How does a small helical protein cover a strip of aromatic and aliphatic side chains while accommodating the charges along its edges? That was the problem posed by a mostly helical site on a DUF7079 family protein from Chromobacterium. Burying nonpolar surface generally helps association, whereas taking water away from a charged group is costly unless a partner replaces it.

The target sequence was: MENEDELKELCISLSDLFAASDIDYKQIAKKAAKYQISQVENTLFNLVGPILWRECYSTTPEVWGYSGDWLWSEIQNNLTEEKNSNAIKKAYFYIRSIFIKWTIRDEWNRLKDEIHACKSQASQGQ

The starting minibinder, 65 residues long, was: SSEEKALEILLKMIEFLEQFPKRKAKLEAAAASGSSGDAESELRRRKREALAEFAELEDEFLEYN

The two are predicted to dock like this:
Amino acid sequence: MENEDELKELCISLSDLFAASDIDYKQIAKKAAKYQISQVENTLFNLVGPILWRECYSTTPEVWGYSGDWLWSEIQNNLTEEKNSNAIKKAYFYIRSIFIKWTIRDEWNRLKDEIHACKSQASQGQ
Amino acid sequence: SSEEKALEILLKMIEFLEQFPKRKAKLEAAAASGSSGDAESELRRRKREALAEFAELEDEFLEYN
Repeated sequence: MENEDELKELCISLSDLFAASDIDYKQIAKKAAKYQISQVENTLFNLVGPILWRECYSTTPEVWGYSGDWLWSEIQNNLTEEKNSNAIKKAYFYIRSIFIKWTIRDEWNRLKDEIHACKSQASQGQ
Repeated sequence: SSEEKALEILLKMIEFLEQFPKRKAKLEAAAASGSSGDAESELRRRKREALAEFAELEDEFLEYN
């Protein structure tokens, strides 16, 4: 983790993909555009998704108006749990990651398109 | 054993993941070709159902870990 503050801000930005509606893909893409797509993908599905996938689609959401500090704290707790887990639990984390990828595949594809547009715009004759 | 039960549940999760893309693709194809308003609402409802199904498997898994 080269710059913790930058990674935290990327996580907060990507968390908007788990909103039930009104995702501002261009706003997220502007923050994500300075990273490699594979890095954005890893951050989304291995750091943010595990925290938020249950809450964003719940009929009784328990985390209304969560803060970026709360999200970051939960990400750190989850990373610690993953490091201390056995092989069976590590397999479970991988399976959960795949499930999250399929549930928000459309949102991720839309974000990728916007990120590519941001990168292309930055490189055009400018 | 607890480990055997946890592995059993992981296999159920894998089976669920194998079926999920096909279910989603069918709903997306229907949305693209038909009444878009109703199809969009149905897709969101099906996503919530899939999330609930997987969450139940996850809860069961965590009982044994």

Every structure and outcome described here was computed, and none came from a binding measurement. In the starting model, binder helix 1 ran along target I88, Y92, I95, F99 and W102. Helix 2 lay beside it, sharing much of that strip and reaching target W53, R54 and Y57. All mutations were in the binder, and each mutant was compared with the baseline, the best design up to that point.

P21Q/L51M appeared beneficial to predicted binding. In helix 1, Q21 rested against target W102 as the proline had. In helix 2, M51 kept the leucine's contacts with target W53, Y57, F99 and T103 and also reached C56. A flexible methionine may have fitted this patch better, and removing a proline may have relaxed the helix, but the effects could not be separated. Both mutations entered the baseline.

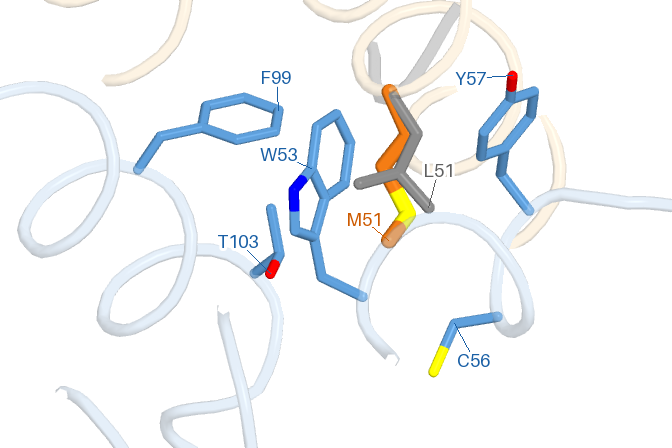
Binder L51M is shown with the old side chain in gray, the new one in orange, and target W53, C56, Y57, F99 and T103 in blue. Throughout, dashed lines are the polar contacts of just the one model drawn; a bond that most other predictions lack is treated as absent in the text.

With F54D/F61L, the modelled complex seemed far more loosely bound, and the mutant was dropped. On helix 2, F54 had sat among target W53, I95, R96 and F99, while F61 had covered target I88, K89 and Y92. The mutant could not be placed reliably on the target. A carboxylate in a largely nonpolar pocket was a plausible cause, although losing the ring at 61 may have contributed.

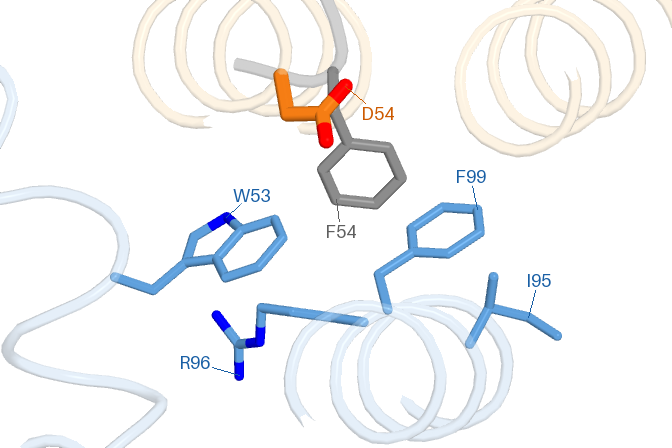
Binder F54D is shown with target W53, I95, R96 and F99.

I14M/K47Q likely left complex formation unaffected in the prediction, so the baseline stood. M14 in helix 1 touched target I95, as isoleucine had. Q47 in helix 2 preserved the lysine's hydrogen bond to the backbone of target T103, though it no longer packed against that residue. A positive charge at 47 therefore seemed dispensable.

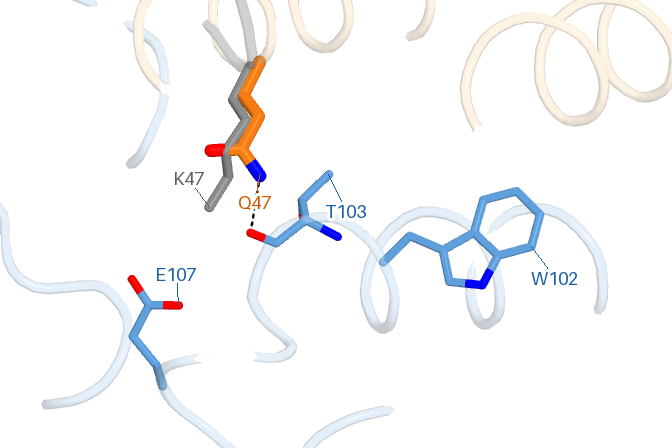
Binder K47Q is shown near target W102, T103 and E107.

R48Y/E58D, both in helix 2, appeared inconsequential for predicted binding and was not kept. R48 had lain against target Y57 and T59, whereas the tyrosine only grazed target A20. The shorter D58 retained the salt bridge to target R54 and the hydrogen bond to Y92, giving up the bridge to R96 and touching W53. Nearby, binder M51 lost target W53 and Y57, while binder A55 gained W53. The preserved polar links may explain why this rearrangement was tolerated.

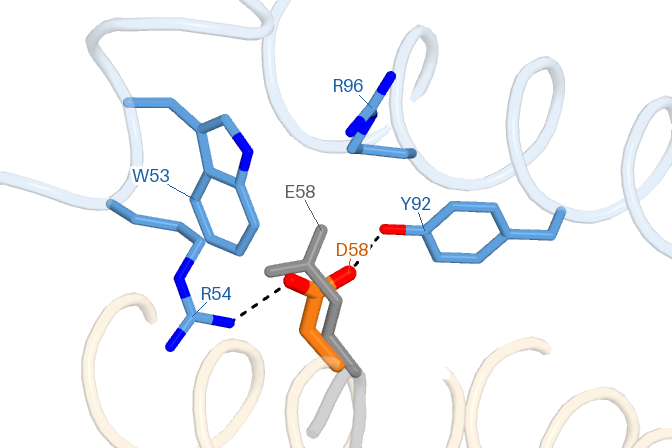
Binder E58D is shown with target W53, R54, Y92 and R96.

With E3G/K47V, the computed complex seemed about as tightly bound, and the baseline was unchanged. Glycine near the start of helix 1 surrendered most of the contact with target I88. Valine, whose side chain cannot donate a hydrogen bond, lost the link to target T103. Neither interaction seemed to be worth much, perhaps because water competes well at the edge of an interface.

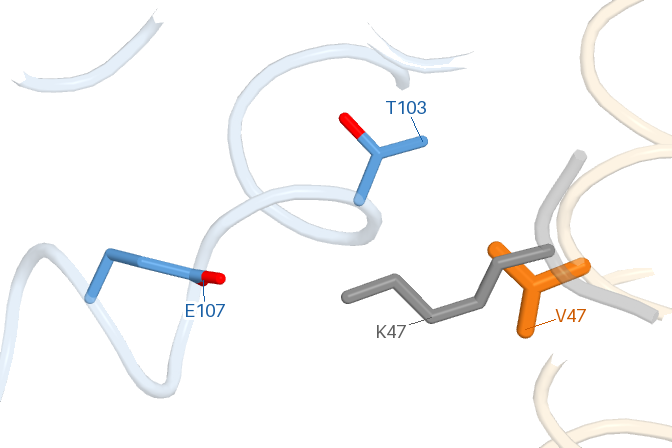
Binder K47V is shown beside target T103 and E107.

L10W/F54L was predicted to disfavor complex formation strongly and was discarded. L10 in helix 1 had fitted against target A91, Y92 and I95, next to the pocket filled by binder F54. No dependable bound arrangement emerged for the mutant. Tryptophan may have crowded one site while leucine underfilled the other; keeping both residues hydrophobic was not enough.

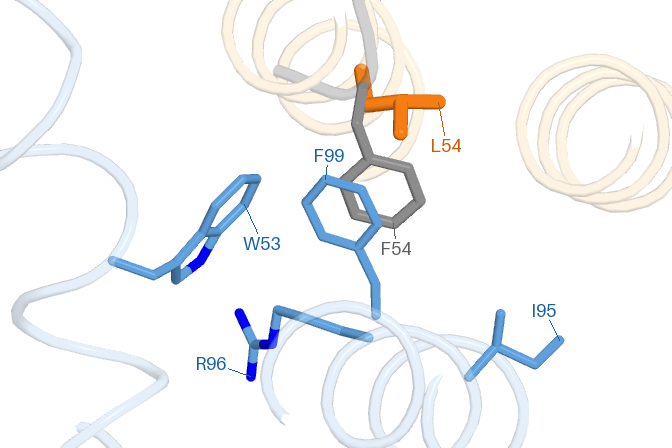
Binder F54L is shown among target W53, I95, R96 and F99.

F20Y/K24S, both in helix 1, appeared beneficial to modelled binding and was carried forward. Y20 kept its ring against target F99 and W102 and added a hydrogen bond to T103. K24 had been close to the like charge of target R105, whereas serine made no persistent contact. The gain could have come from the new hydroxyl, from relieved repulsion, or from both.

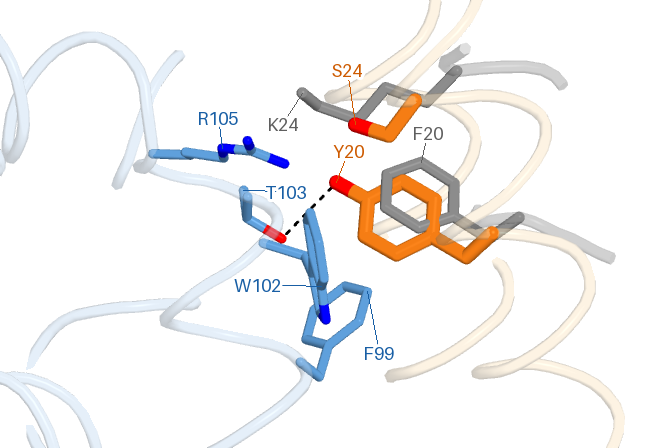
Binder F20Y/K24S is shown with target F99, W102, T103 and R105.

With A25L/L62Y, the predicted complex seemed about as tightly bound, and the pair was set aside. L25 in helix 1 reached target W102, which alanine had not. In helix 2, L62 had only brushed target K89 and Y92; tyrosine settled against them and hydrogen bonded to target E81. Binder L10 lost target A91, though other packing was gained. The contacts did not explain why the larger interface brought no benefit.

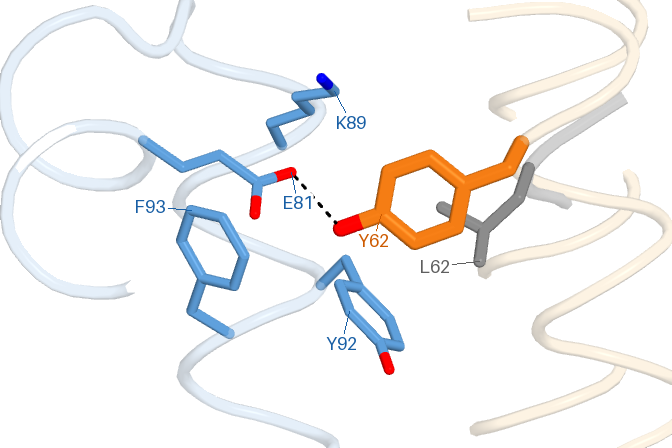
Binder L62Y is shown with target E81, K89, Y92 and F93.

M51Y/F54K/E58V likely disfavored complex formation, by a large computed margin, and was rejected. These mutations rewrote the middle of helix 2, where M51 and F54 had both pressed on target W53 and F99, and binder E58 had engaged target R54 and Y92. The mutant's placement was too uncertain to assign new contacts. Chemically, it offered a charge to a nonpolar pocket and a hydrocarbon to an arginine, and either mismatch could have been costly.

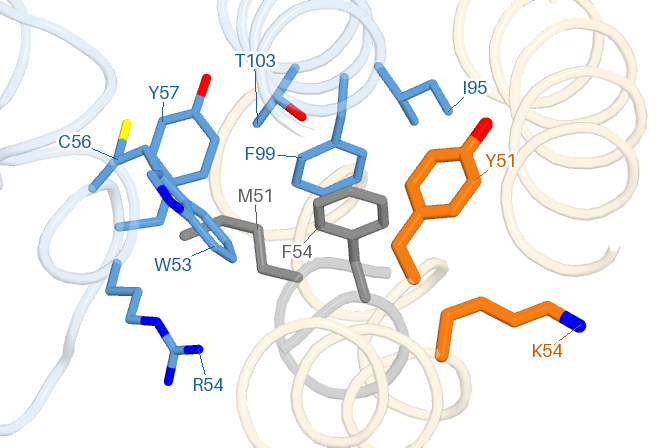
Binder M51Y/F54K is shown laid onto the earlier design's pose, with target W53, R54, C56, Y57, I95, F99 and T103.

L43N/K47W, in helix 2, appeared detrimental to predicted binding, so the baseline remained. Asparagine lost the leucine's faint contact with target D106. W47 leaned on target T103 but lacked the lysine's hydrogen bond to that backbone and its packing against target Y57. Since valine had lost the same hydrogen bond harmlessly, better suspects were the bulk of tryptophan and the low helix propensity of asparagine.

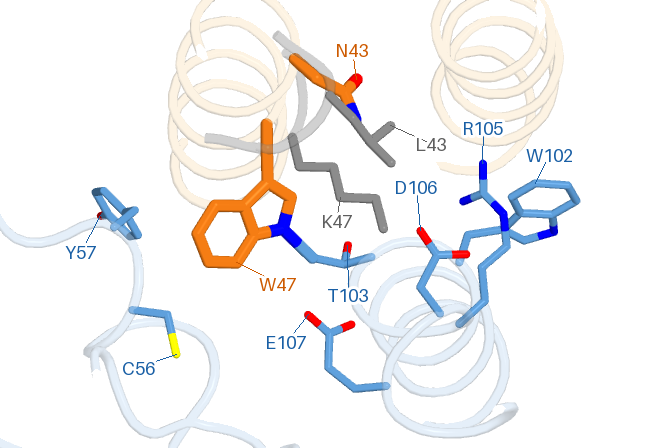
Binder L43N/K47W is shown with target residues including Y57, T103, D106 and E107.

With A6E/E28L, both in helix 1, the modelled complex seemed about as tightly bound, and neither mutation was retained. E6 made fuller contact with target I88 than alanine had. E28 had formed a salt bridge with target R105 while sitting near the like charge of target D106, and leucine scarcely reached either. Removing an attraction together with a repulsion may have come out even.

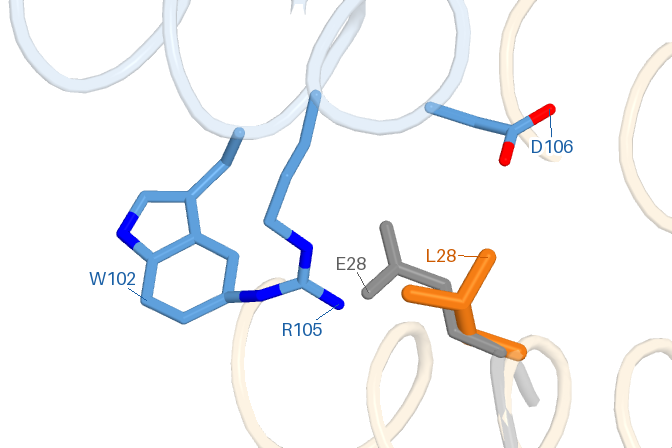
Binder E28L is shown near target W102, R105 and D106.

R48H/F54S/A55Q, all in helix 2, was expected to disfavor complex formation greatly and was dropped. H48 still met target Y57, and Q55 gained a hydrogen bond to target R54. S54, however, kept only target F99 from the pocket the phenylalanine had filled. Binder L10, L17 and Y20 also lost their respective contacts with target A91, I95 and F99, suggesting that the ring at 54 helped seat the neighboring helix as well.

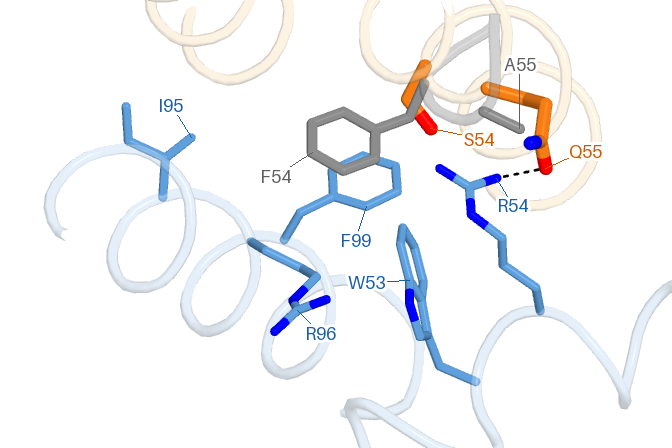
Binder F54S/A55Q is shown with target W53, R54, I95, R96 and F99.

L10E/L17F/A50K appeared detrimental to computed binding and was not adopted. E10 stayed against target Y92 and I95 but exchanged A91 for I88. Further along helix 1, F17 kept target I98 and F99 while trading I95 for W102. K50 in helix 2, like alanine, hardly met target F99. Holding a carboxylate against nonpolar surface was a plausible cost, though the larger ring at 17 may also have fitted poorly.

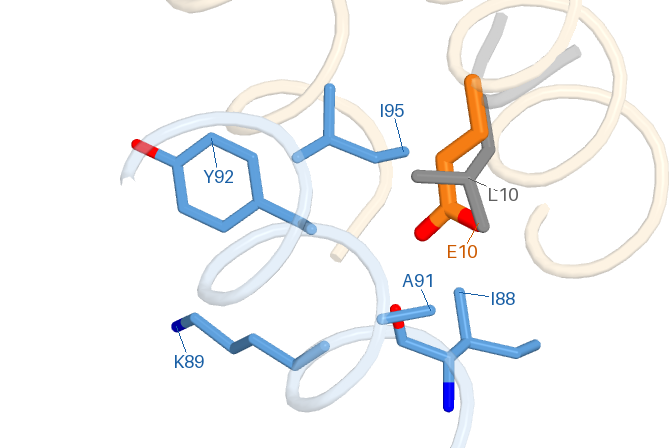
Binder L10E is shown with target I88, K89, A91, Y92 and I95.

With F54Y/E58L, the predicted complex seemed much more loosely bound, and the baseline held. No trustworthy binding geometry was found. Leucine could reproduce neither the glutamate's salt bridge to target R54 nor its hydrogen bond to Y92, and the pocket between target W53, I95 and F99 may have had no room for a hydroxyl. Even an aromatic replacement at 54 could not be assumed safe, although it was not tested alone.

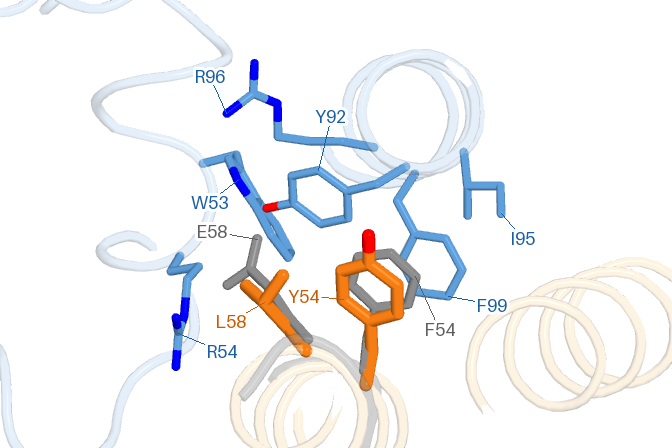
Binder F54Y/E58L is shown with target W53, R54, Y92, I95, R96 and F99.

E3Y/K47R/M51R likely disfavored complex formation, according to the prediction, and was discarded. Y3 touched target I88 as glutamate had. R47 kept the hydrogen bond to the target T103 backbone and added salt bridges to D106 and E107. R51 retained target W53 and F99 but lost R54, C56 and T103, and binder Y20 lost its packing on target F99 and its hydrogen bond to T103. Charge within the aromatic patch may have cost more than the peripheral salt bridges repaid.

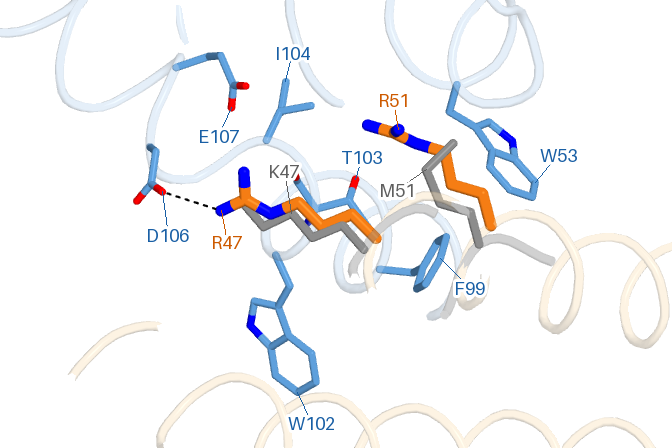
Binder K47R/M51R is shown with target residues including W53, F99, T103, D106 and E107.

E8A/A25L/N65M appeared beneficial to predicted binding, and all three joined the baseline. In the terminal loop, N65 had only skimmed target N86, I88 and K89, whereas methionine lay against I88. L25 again reached target W102. Position 8 had no lasting target contact with either side chain, though alanine may have steadied helix 1. Added nonpolar cover was a reasonable explanation, but A25L had earlier been part of a neutral pair, and no single mutation could be credited.

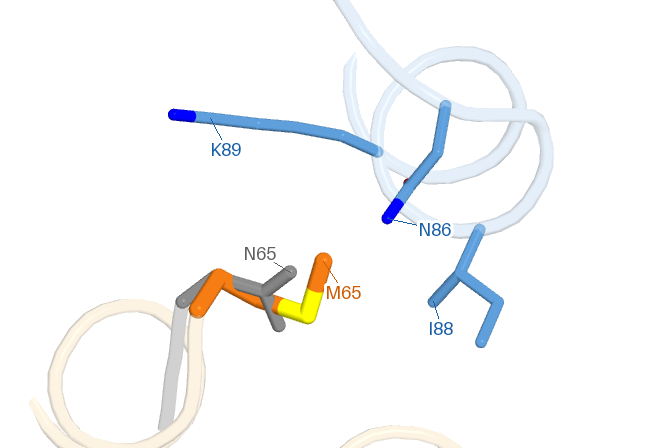
Binder N65M is shown beside target N86, I88 and K89.

With M13I/E28W/M65T, the computed complex seemed about as tightly bound, so the mutant was not kept. I13 in helix 1 maintained contact with target Y92. W28 replaced the salt bridge to target R105 with packing across W102, R105 and D106 and a hydrogen bond to D106. T65 touched target K89 instead of I88, and binder F54 exchanged target I95 for Y92. Gains and losses may have cancelled.

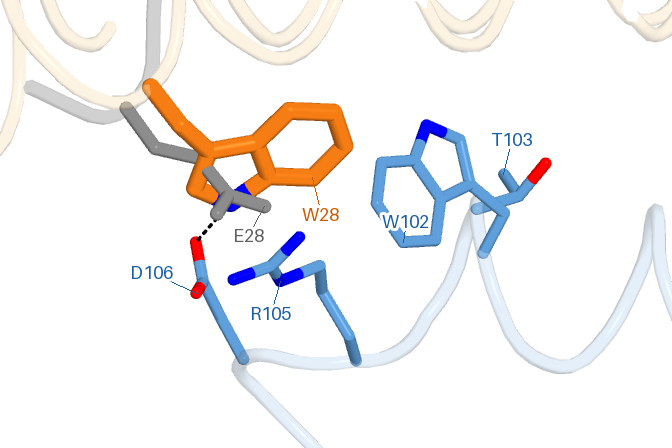
Binder E28W is shown with target W102, T103, R105 and D106.

L62Y/E63K likely left modelled complex formation unaffected, and the baseline stayed. Near the end of helix 2, Y62 again improved on the leucine's glancing contact with target K89 and Y92 and hydrogen bonded to E81. Position 63 made no sustained target contact with either charge. As before, the tyrosine's extra interactions came with no clear overall gain.

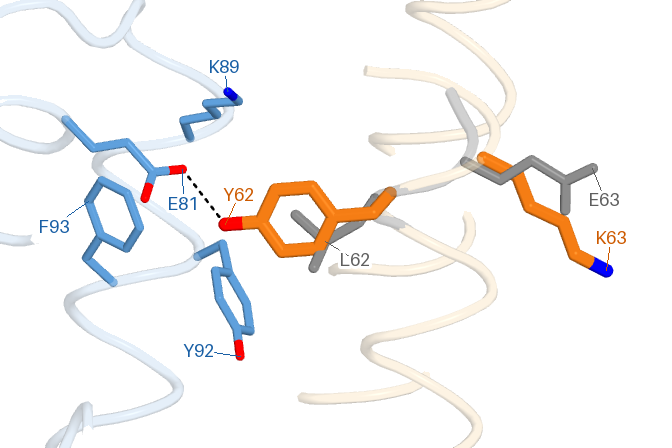
Binder L62Y/E63K is shown with target E81, K89, Y92 and F93.

F16V/L62Y appeared beneficial to predicted binding and became the baseline. Valine in helix 1 gave up the phenylalanine's contact with target F99. Y62 made its familiar interactions and now also packed against target E81. Binder A50 and A55 closed onto target F99 and R54, respectively, while binder Y20 lost its hydrogen bond to target T103 and binder R48 left target Y57. Because the other L62Y pairs were neutral, a smaller residue at 16 may have let the helices settle differently, alone or in concert with the tyrosine.

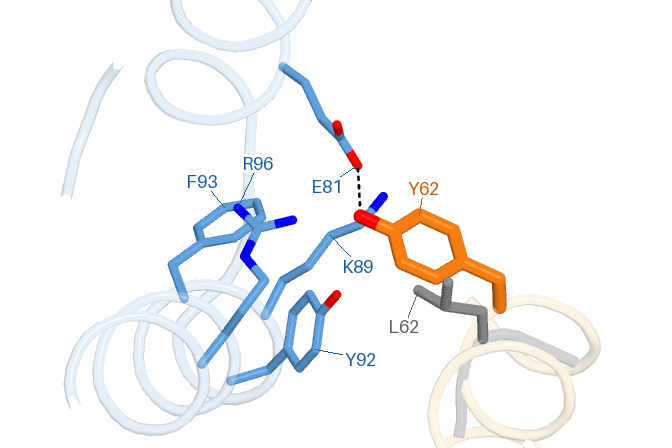
Binder L62Y is shown with target E81, K89, Y92, F93 and R96.

The best design overall thus carried E8A/F16V/F20Y/P21Q/K24S/A25L/L51M/L62Y/N65M. It was predicted to bind far better than the starting design, and its interface was modelled with confidence.

Its sequence was: SSEEKALAILLKMIEVLEQYQKRSLKLEAAAASGSSGDAESELRRRKREAMAEFAELEDEFYEYM

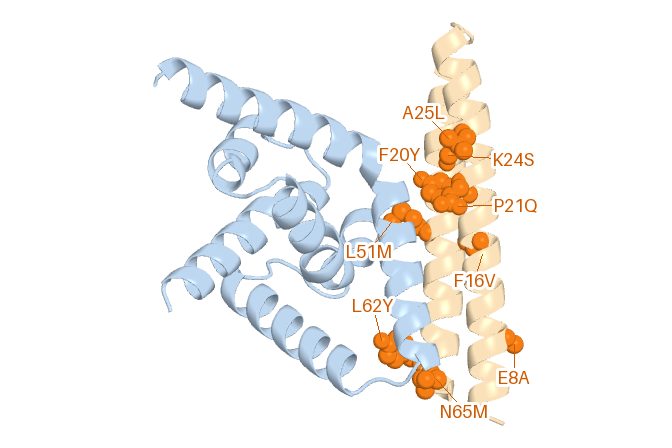
The whole final complex is shown with the target in pale blue, the binder in pale orange, and the side chains that differ from the start as orange spheres.

The predictions favored, above all, a closely fitted nonpolar center. Phenylalanine at binder position 54 filled the pocket of target W53, I95, R96 and F99, and every mutant that replaced it fared far worse, although each carried other mutations too. Around it, the favored design had leucines at 10 and 17, a flexible methionine at 51, tyrosine at 20 against target F99 and W102, and phenylalanine at 61 over target I88 and Y92. An acid at 58, whether glutamate or aspartate, suited target R54 and Y92.

At the edges, the predictions favored combinations that included nonpolar residues at binder positions 25 and 65, glutamine in place of proline at 21, a small neutral residue at 24, and tyrosine at 62 together with valine at 16. Positions 3, 28 and 48 each tolerated a substantial change, and 47 accepted glutamine or valine. The changes to avoid, judging from the combinations predicted to weaken binding, were replacing binder F54, placing charge or a large ring at 10 or 51, making 58 nonpolar, and pairing tryptophan at 47 with asparagine at 43. New hydrogen bonds and salt bridges at the rim did not make up for a disturbed center.